# A nanobody against an O-acetyl-ADP-ribose deacetylase

The target, an O-acetyl-ADP-ribose deacetylase from Planctomycetota (possibly one domain of it): MQINIQVGDVLEVAADVLISTANPWLNLSGGVNGAILSAVGPPIQEELHAHLRSQGISSVPAGTVVQSSSGNLPFDCILHAVAIDPFYDSTVDLVRHTVVTALELAIKAGATTISTPTLATGYGPMSIADFGTAVAPLASESRFDGLSLTIVVRSEEHRSELSEAISVAQTQT

The starting binder, a 114-residue nanobody: QVQLVETGGGLVQPGGSLRLSCTASGFLSSYDIVTWYRQAPGKQRELVAVIMRNTGYTNYTDSVRGRFTISRDNTKNMVYLQMNSLKPEDTAVYYCNVFPNRSWGQGTQVTVSS

The site combines two target loop stretches, Gly56 to Ala62 and Asp85 to Thr91, with strand residue Thr64 and helical residues Gln55, Asp93, Leu94 and His97. The binder's framework covers much of the first stretch, CDR1 and CDR3 reach target Pro61, and CDR1 and CDR2 share the surface from target Asp85 to His97.

Every structure here is predicted, and every verdict on binding is computed from those structures rather than measured. Numbering is sequential along each chain, with no antibody scheme. All mutations are in the binder. Each mutant is compared with the baseline, the best design so far, and its mutations are dropped unless it becomes the new baseline.

## The CDR loops and their target partners

Do threonine in place of Ile33 and arginine in place of Tyr57 strengthen or weaken the modelled complex?

Prediction: They weaken it. In the baseline, Ile33 of CDR1 rests on target His97, while Tyr57 of CDR2 hydrogen-bonds to target Asp85 and lies against target Thr91 and Leu94. The mutant has no reliable pose, so its contacts are unknown. Lost nonpolar surface at either position could be responsible.

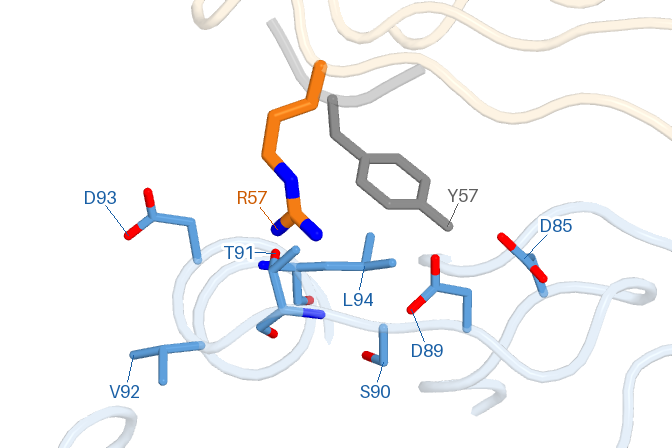
Arginine in place of Tyr57, laid onto the baseline pose near target Asp85, Thr91 and Leu94, with the old side chain gray, the new one orange and target residues blue. Dashes in these pictures mark polar contacts in a single prediction; the discussion ignores those that don't recur across predictions.

What is the expected effect of proline in place of Ile33 and asparagine in place of Tyr57?

Prediction: Binding diminishes, and again the binder cannot be placed with confidence. Proline removes a backbone hydrogen-bond donor and may distort CDR1. Asparagine is probably too short to span target Asp85 and Leu94 as tyrosine does.

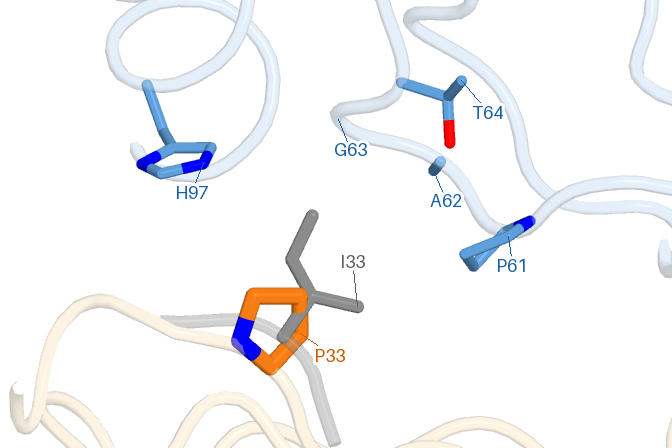
Proline in place of Ile33, laid onto the baseline pose near target Pro61 and His97.

With tyrosine in place of Phe99 and histidine in place of Asn101, is less affinity predicted?

Prediction: Yes, less. In CDR3, Phe99 sits against target Pro61 and Asn101 only grazes target Gln55. No dependable pose emerges. The added hydroxyl may suit a nonpolar contact poorly, but the histidine could also be at fault.

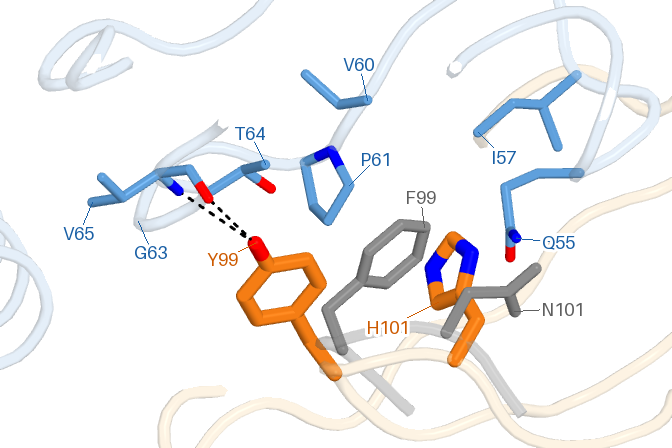
Tyrosine in place of Phe99 and histidine in place of Asn101, near target Gln55, Ile57 and Pro61.

## CDR2, its neighbours and the target's helices

Are lysine in place of Thr55 and lysine in place of Arg102 bad news for predicted binding?

Prediction: No, binding rises greatly, and this mutant becomes the baseline. In CDR2, Lys55 touches target Asp93 as threonine does. Their opposite charges may help, although no salt bridge is seen. In CDR3, Lys102 lies against target Gln55, whereas arginine has no consistent partner. Neither mutation can be credited alone.

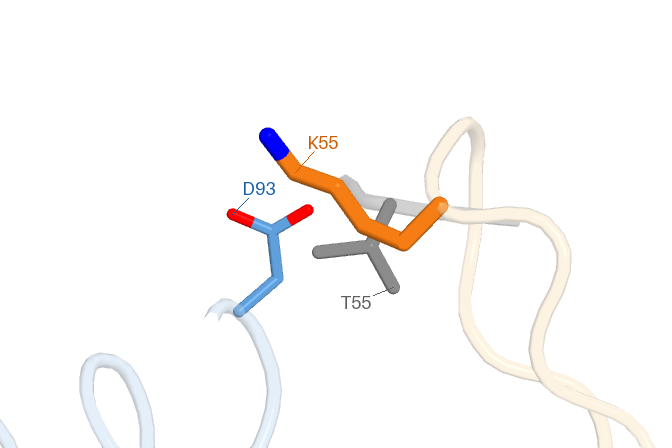
Lysine in place of Thr55, beside target Asp93.

Do phenylalanine in place of Met52 and arginine in place of Tyr57 give a stronger predicted binder?

Prediction: No, a far weaker one, with no trustworthy pose. Met52 of CDR2 fits against target Asp93, Leu94 and His97, and a rigid ring may not follow that surface as a flexible chain does. The mutant also gives up the tyrosine that reaches target Asp85 and Leu94.

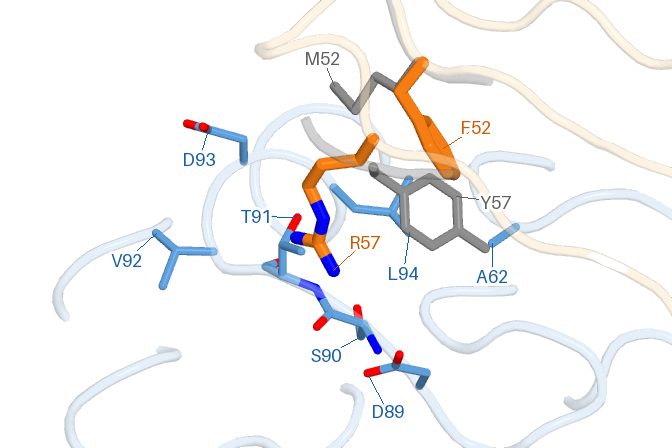
Phenylalanine in place of Met52 and arginine in place of Tyr57, laid onto the baseline pose near target Thr91, Asp93 and Leu94.

Is the modelled complex strengthened or weakened by threonine in place of Ile33 and serine in place of Phe99?

Prediction: It is greatly weakened. In this baseline, Ile33 meets target His97 and Phe99 covers target Ile57 and Pro61. The mutant's position is uncertain, but two smaller, polar side chains would plausibly leave those surfaces poorly covered.

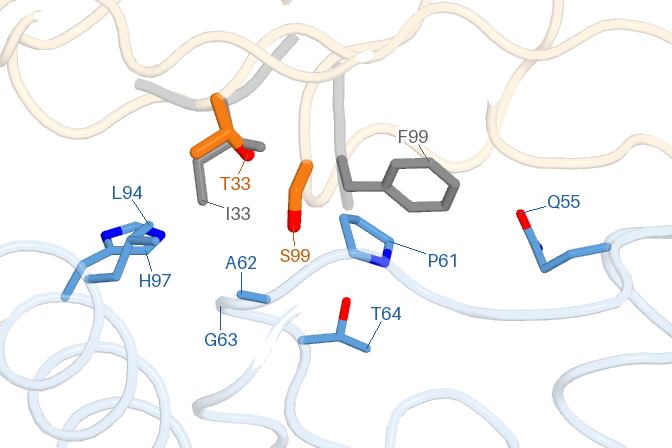
Threonine in place of Ile33 and serine in place of Phe99, near target Pro61 and His97.

What should we expect from asparagine in place of Lys55 and glycine in place of Tyr57?

Prediction: Much diminished binding, without a credible pose. Asparagine removes the positive charge beside target Asp93. Glycine leaves no side chain to bond with target Asp85 or cover target Leu94, and may loosen CDR2.

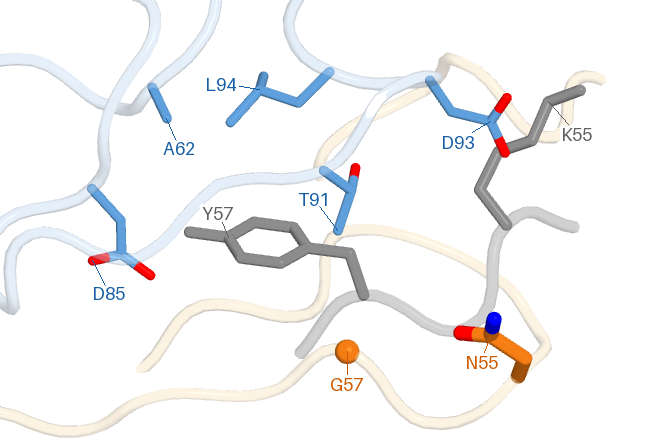
Asparagine in place of Lys55 and glycine in place of Tyr57, near target Asp85, Asp93 and Leu94.

Is less affinity predicted with arginine in place of Tyr57 and arginine in place of Lys102?

Prediction: Yes, far less, and the pose is unresolved. The mutant gives up the tyrosine at target Asp85 and the lysine at target Gln55. Arginine might seem a natural partner for Asp85, yet all three mutants with Arg57 fare worse, suggesting that opposite charge cannot replace the tyrosine's fit.

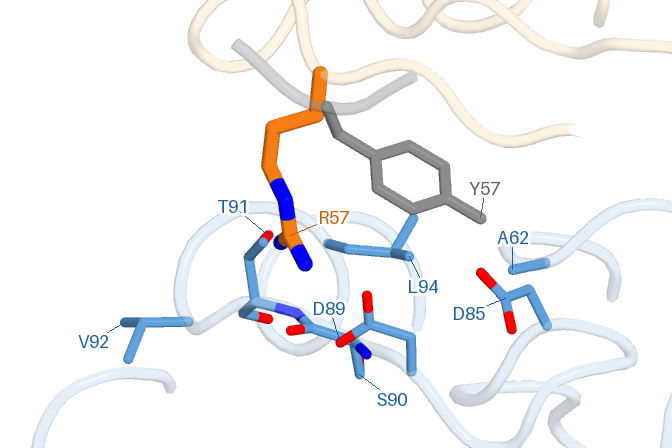
Arginine in place of Tyr57, laid onto the baseline pose near target Asp85, Asp89 and Leu94.

## CDR1 at target Pro61 and His97

Do lysine in place of Thr35 and methionine in place of Phe99 spell trouble for predicted binding?

Prediction: Yes, binding suffers badly. Thr35 of CDR1 and Phe99 both touch target Pro61, and Phe99 also meets target Ile57. With no reliable pose, we can only infer that a long, charged lysine crowds this nonpolar patch, or that methionine covers it less well than a ring.

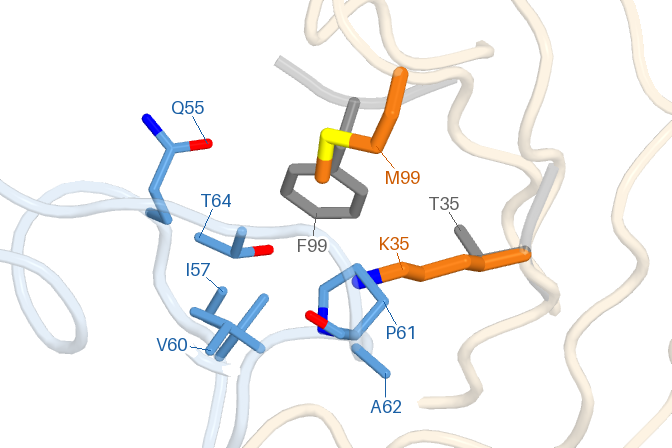
Lysine in place of Thr35 and methionine in place of Phe99, laid onto the baseline pose near target Ile57 and Pro61.

Is the mutant with leucine in place of Asp32 and threonine in place of Lys55 a stronger predicted binder?

Prediction: Yes, stronger. It becomes the baseline, keeping Lys102. Leu32 of CDR1 still lies against target His97 but lacks aspartate's hydrogen bond to it, and binder Met52 loses touch with that histidine. The restored Thr55 still meets target Asp93, so this contact needs no positive charge. Leucine may be easier to bury than aspartate, though the two mutations are not tested separately.

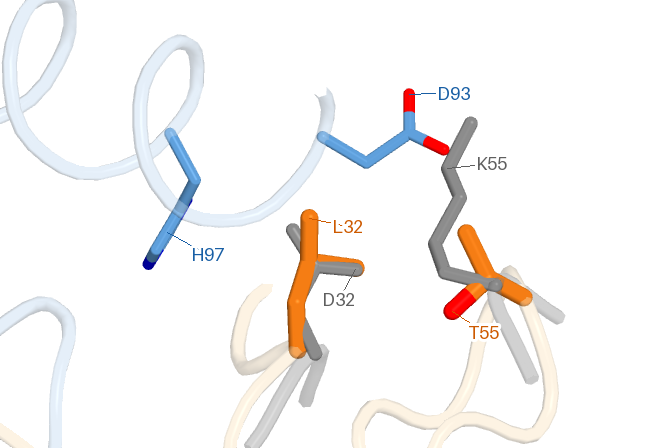
Leucine in place of Asp32 and threonine in place of Lys55, beside target His97 and Asp93.

## The surface from target Asp85 to His97

Do asparagine in place of Tyr57 and histidine in place of Asn59 strengthen or weaken the modelled complex?

Prediction: They weaken it greatly. Both original CDR2 residues hydrogen-bond to target Asp85. In the mutant the binder shifts, and both replacements bond to target Asp89 instead, with His59 keeping the contact to target Phe87. Binder Leu32 and Met52 gain contacts, but Ile33 and Thr35 leave target Pro61, and Ile33 also leaves target His97. The new contacts apparently do not make up for the old.

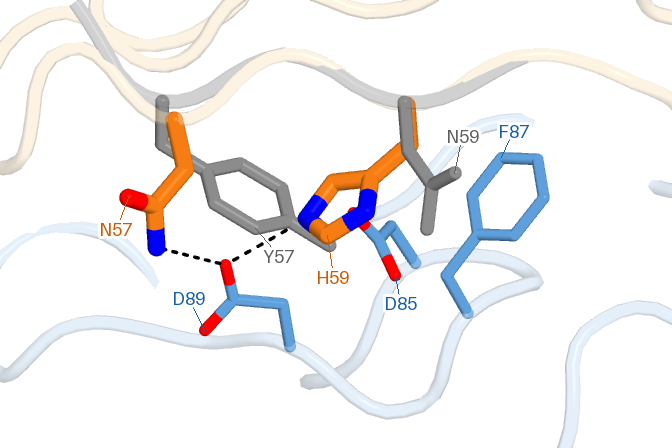
Asparagine in place of Tyr57 and histidine in place of Asn59, with the old binder laid onto the new pose near target Asp85, Phe87 and Asp89.

How are leucine in place of Ile33 and aspartate in place of Asn59 expected to affect binding?

Prediction: They diminish it sharply, leaving no convincing pose. Ile33 now touches both target Pro61 and His97, and leucine branches differently. Aspartate cannot donate asparagine's side-chain hydrogen bond and would probably repel target Asp85.

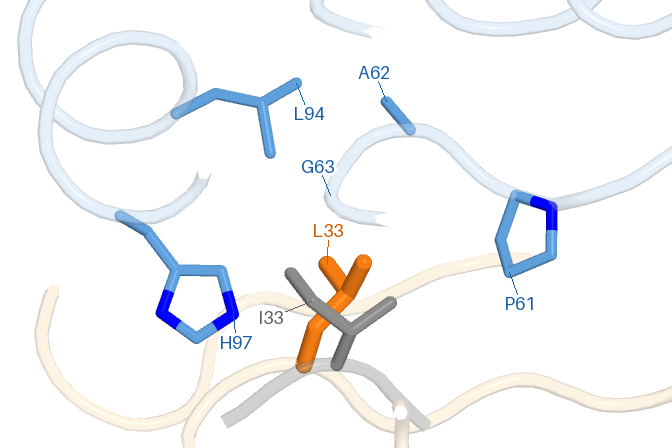
Leucine in place of Ile33, near target Pro61, Leu94 and His97.

Does predicted affinity fall with tyrosine in place of Leu32 and lysine in place of Tyr57?

Prediction: Yes, steeply, and the binder's placement is uncertain. Tyrosine may be too bulky beside target His97. Lysine could in principle pair with target Asp85, but offers no ring to lay against target Thr91 and Leu94.

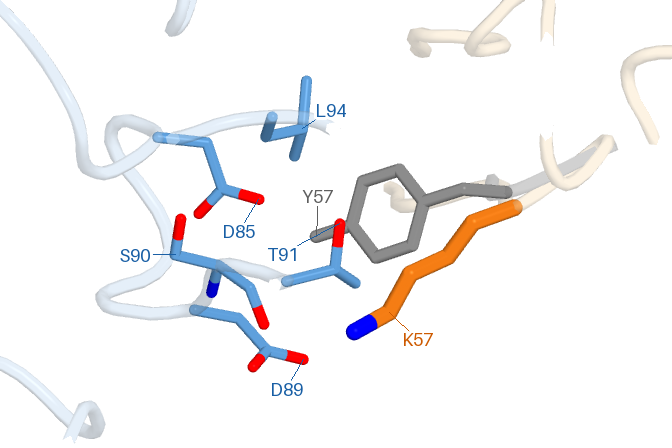
Lysine in place of Tyr57, laid onto the baseline pose near target Asp85, Thr91 and Leu94.

Are aspartate in place of Leu32 and phenylalanine in place of Tyr57 bad news for predicted binding?

Prediction: Yes, very bad. The binder moves, so that Asp32 hydrogen-bonds to target Asn27 and Phe57 rests on target His49. Binder Ile33 loses target Pro61, and framework Gln44 and Arg45 lose hydrogen bonds to target Ile57 and Ser58. Since earlier baselines hold the site with Asp32, the missing tyrosine hydroxyl, which bonds to target Asp85, is the likelier cause of the shift.

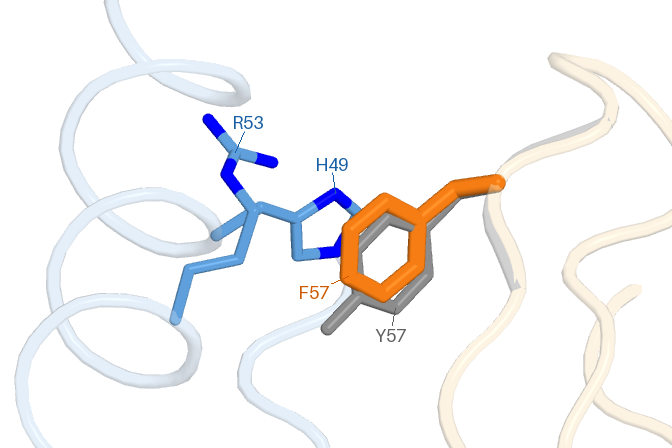
Phenylalanine in place of Tyr57, with the old binder laid onto the new pose near target His49 and Arg53.

## The helical contacts at target Gln55, Leu94 and His97

Do alanine in place of Met52 and histidine in place of Asn101 make a stronger predicted binder?

Prediction: No, a far weaker one that lacks a dependable pose. Alanine probably cannot reach target Asp93 and Leu94 as methionine does. Asn101 only brushes target Gln55, so its contacts say little about any cost of histidine.

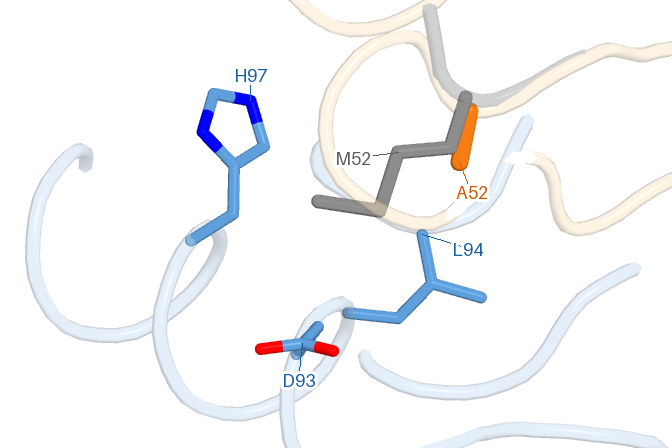
Alanine in place of Met52, laid onto the baseline pose near target Asp93, Leu94 and His97.

Will lysine in place of Leu32 and aspartate in place of Asn101 strengthen or weaken the modelled complex?

Prediction: They weaken it greatly. Neither new residue keeps a stable contact, so position 32 no longer covers target His97. Binder Met52 regains that histidine, but Ile33 leaves target Pro61, and Gln44 and Arg45 lose hydrogen bonds to target Ile57 and Ser58. The disturbance seems to spread from the CDRs to the framework.

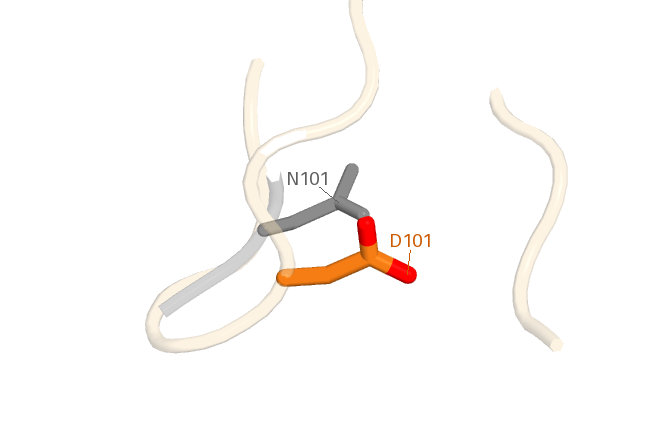
Aspartate in place of Asn101, with no target residue close enough to be drawn.

What is the expected effect of aspartate in place of Leu32 and phenylalanine in place of Met52?

Prediction: Binding diminishes sharply, and no pose is reliable. The mutant gives up leucine at target His97 and methionine at target Asp93 and Leu94. Both Phe52 mutants fare badly, consistent with a ring fitting this helix poorly.

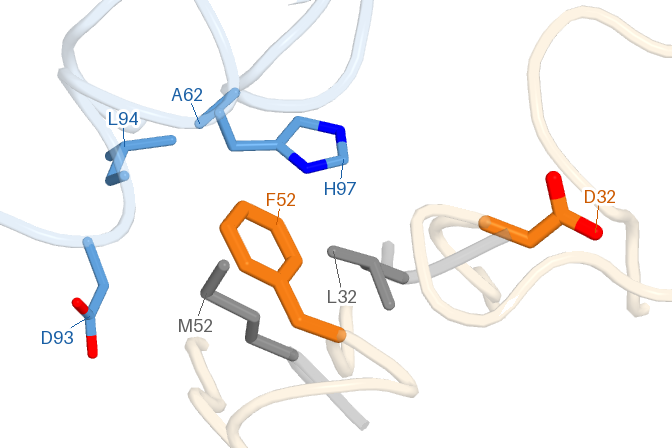
Aspartate in place of Leu32 and phenylalanine in place of Met52, near target Asp93, Leu94 and His97.

## What this target wants

The best design carries leucine in place of Asp32 and lysine in place of Arg102: QVQLVETGGGLVQPGGSLRLSCTASGFLSSYLIVTWYRQAPGKQRELVAVIMRNTGYTNYTDSVRGRFTISRDNTKNMVYLQMNSLKPEDTAVYYCNVFPNKSWGQGTQVTVSS

It is predicted to bind far better than the start, with moderate confidence in the interface. Lys102 shows no steady target contact in this design, so contacts do not explain any benefit from it.

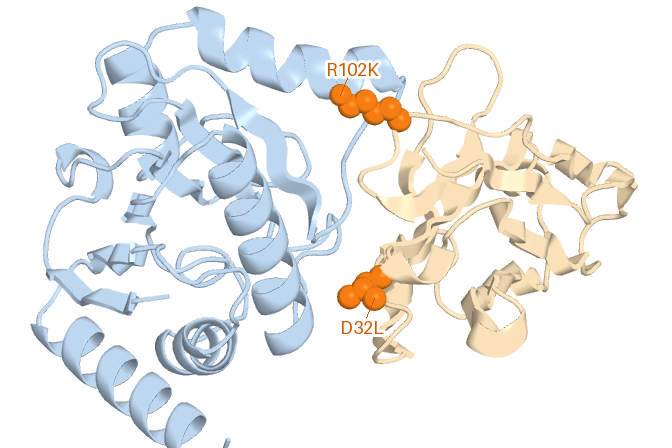
The whole final complex, with the target pale blue, the binder pale orange and side chains that differ from the start as orange spheres.

Every mutant carries two mutations, so preferences at single positions remain inferences. In CDR2, the predictions favor Tyr57 and Asn59 as hydrogen-bond partners for target Asp85, with the tyrosine ring against target Thr91 and Leu94. They favor flexible Met52 against target Asp93 and Leu94, while position 55 accepts threonine or lysine. Around target His97 and Pro61, they favor nonpolar Leu32, Ile33 and Phe99, together with compact Thr35.

The framework, never mutated here, supplies much of the remaining interface. Binder Tyr37, Gln44, Arg45 and Trp104 surround target Ile57 and hydrogen-bond along target Gln55 to Ser59, while binder Leu47 and Thr61 meet target Phe87.

The predictions argue against replacing binder Tyr57, even with phenylalanine or a positive charge. They also disfavor an acidic residue facing target Asp85, alanine or a ring at binder position 52, lysine or tyrosine at 32, and polar replacements around target Pro61.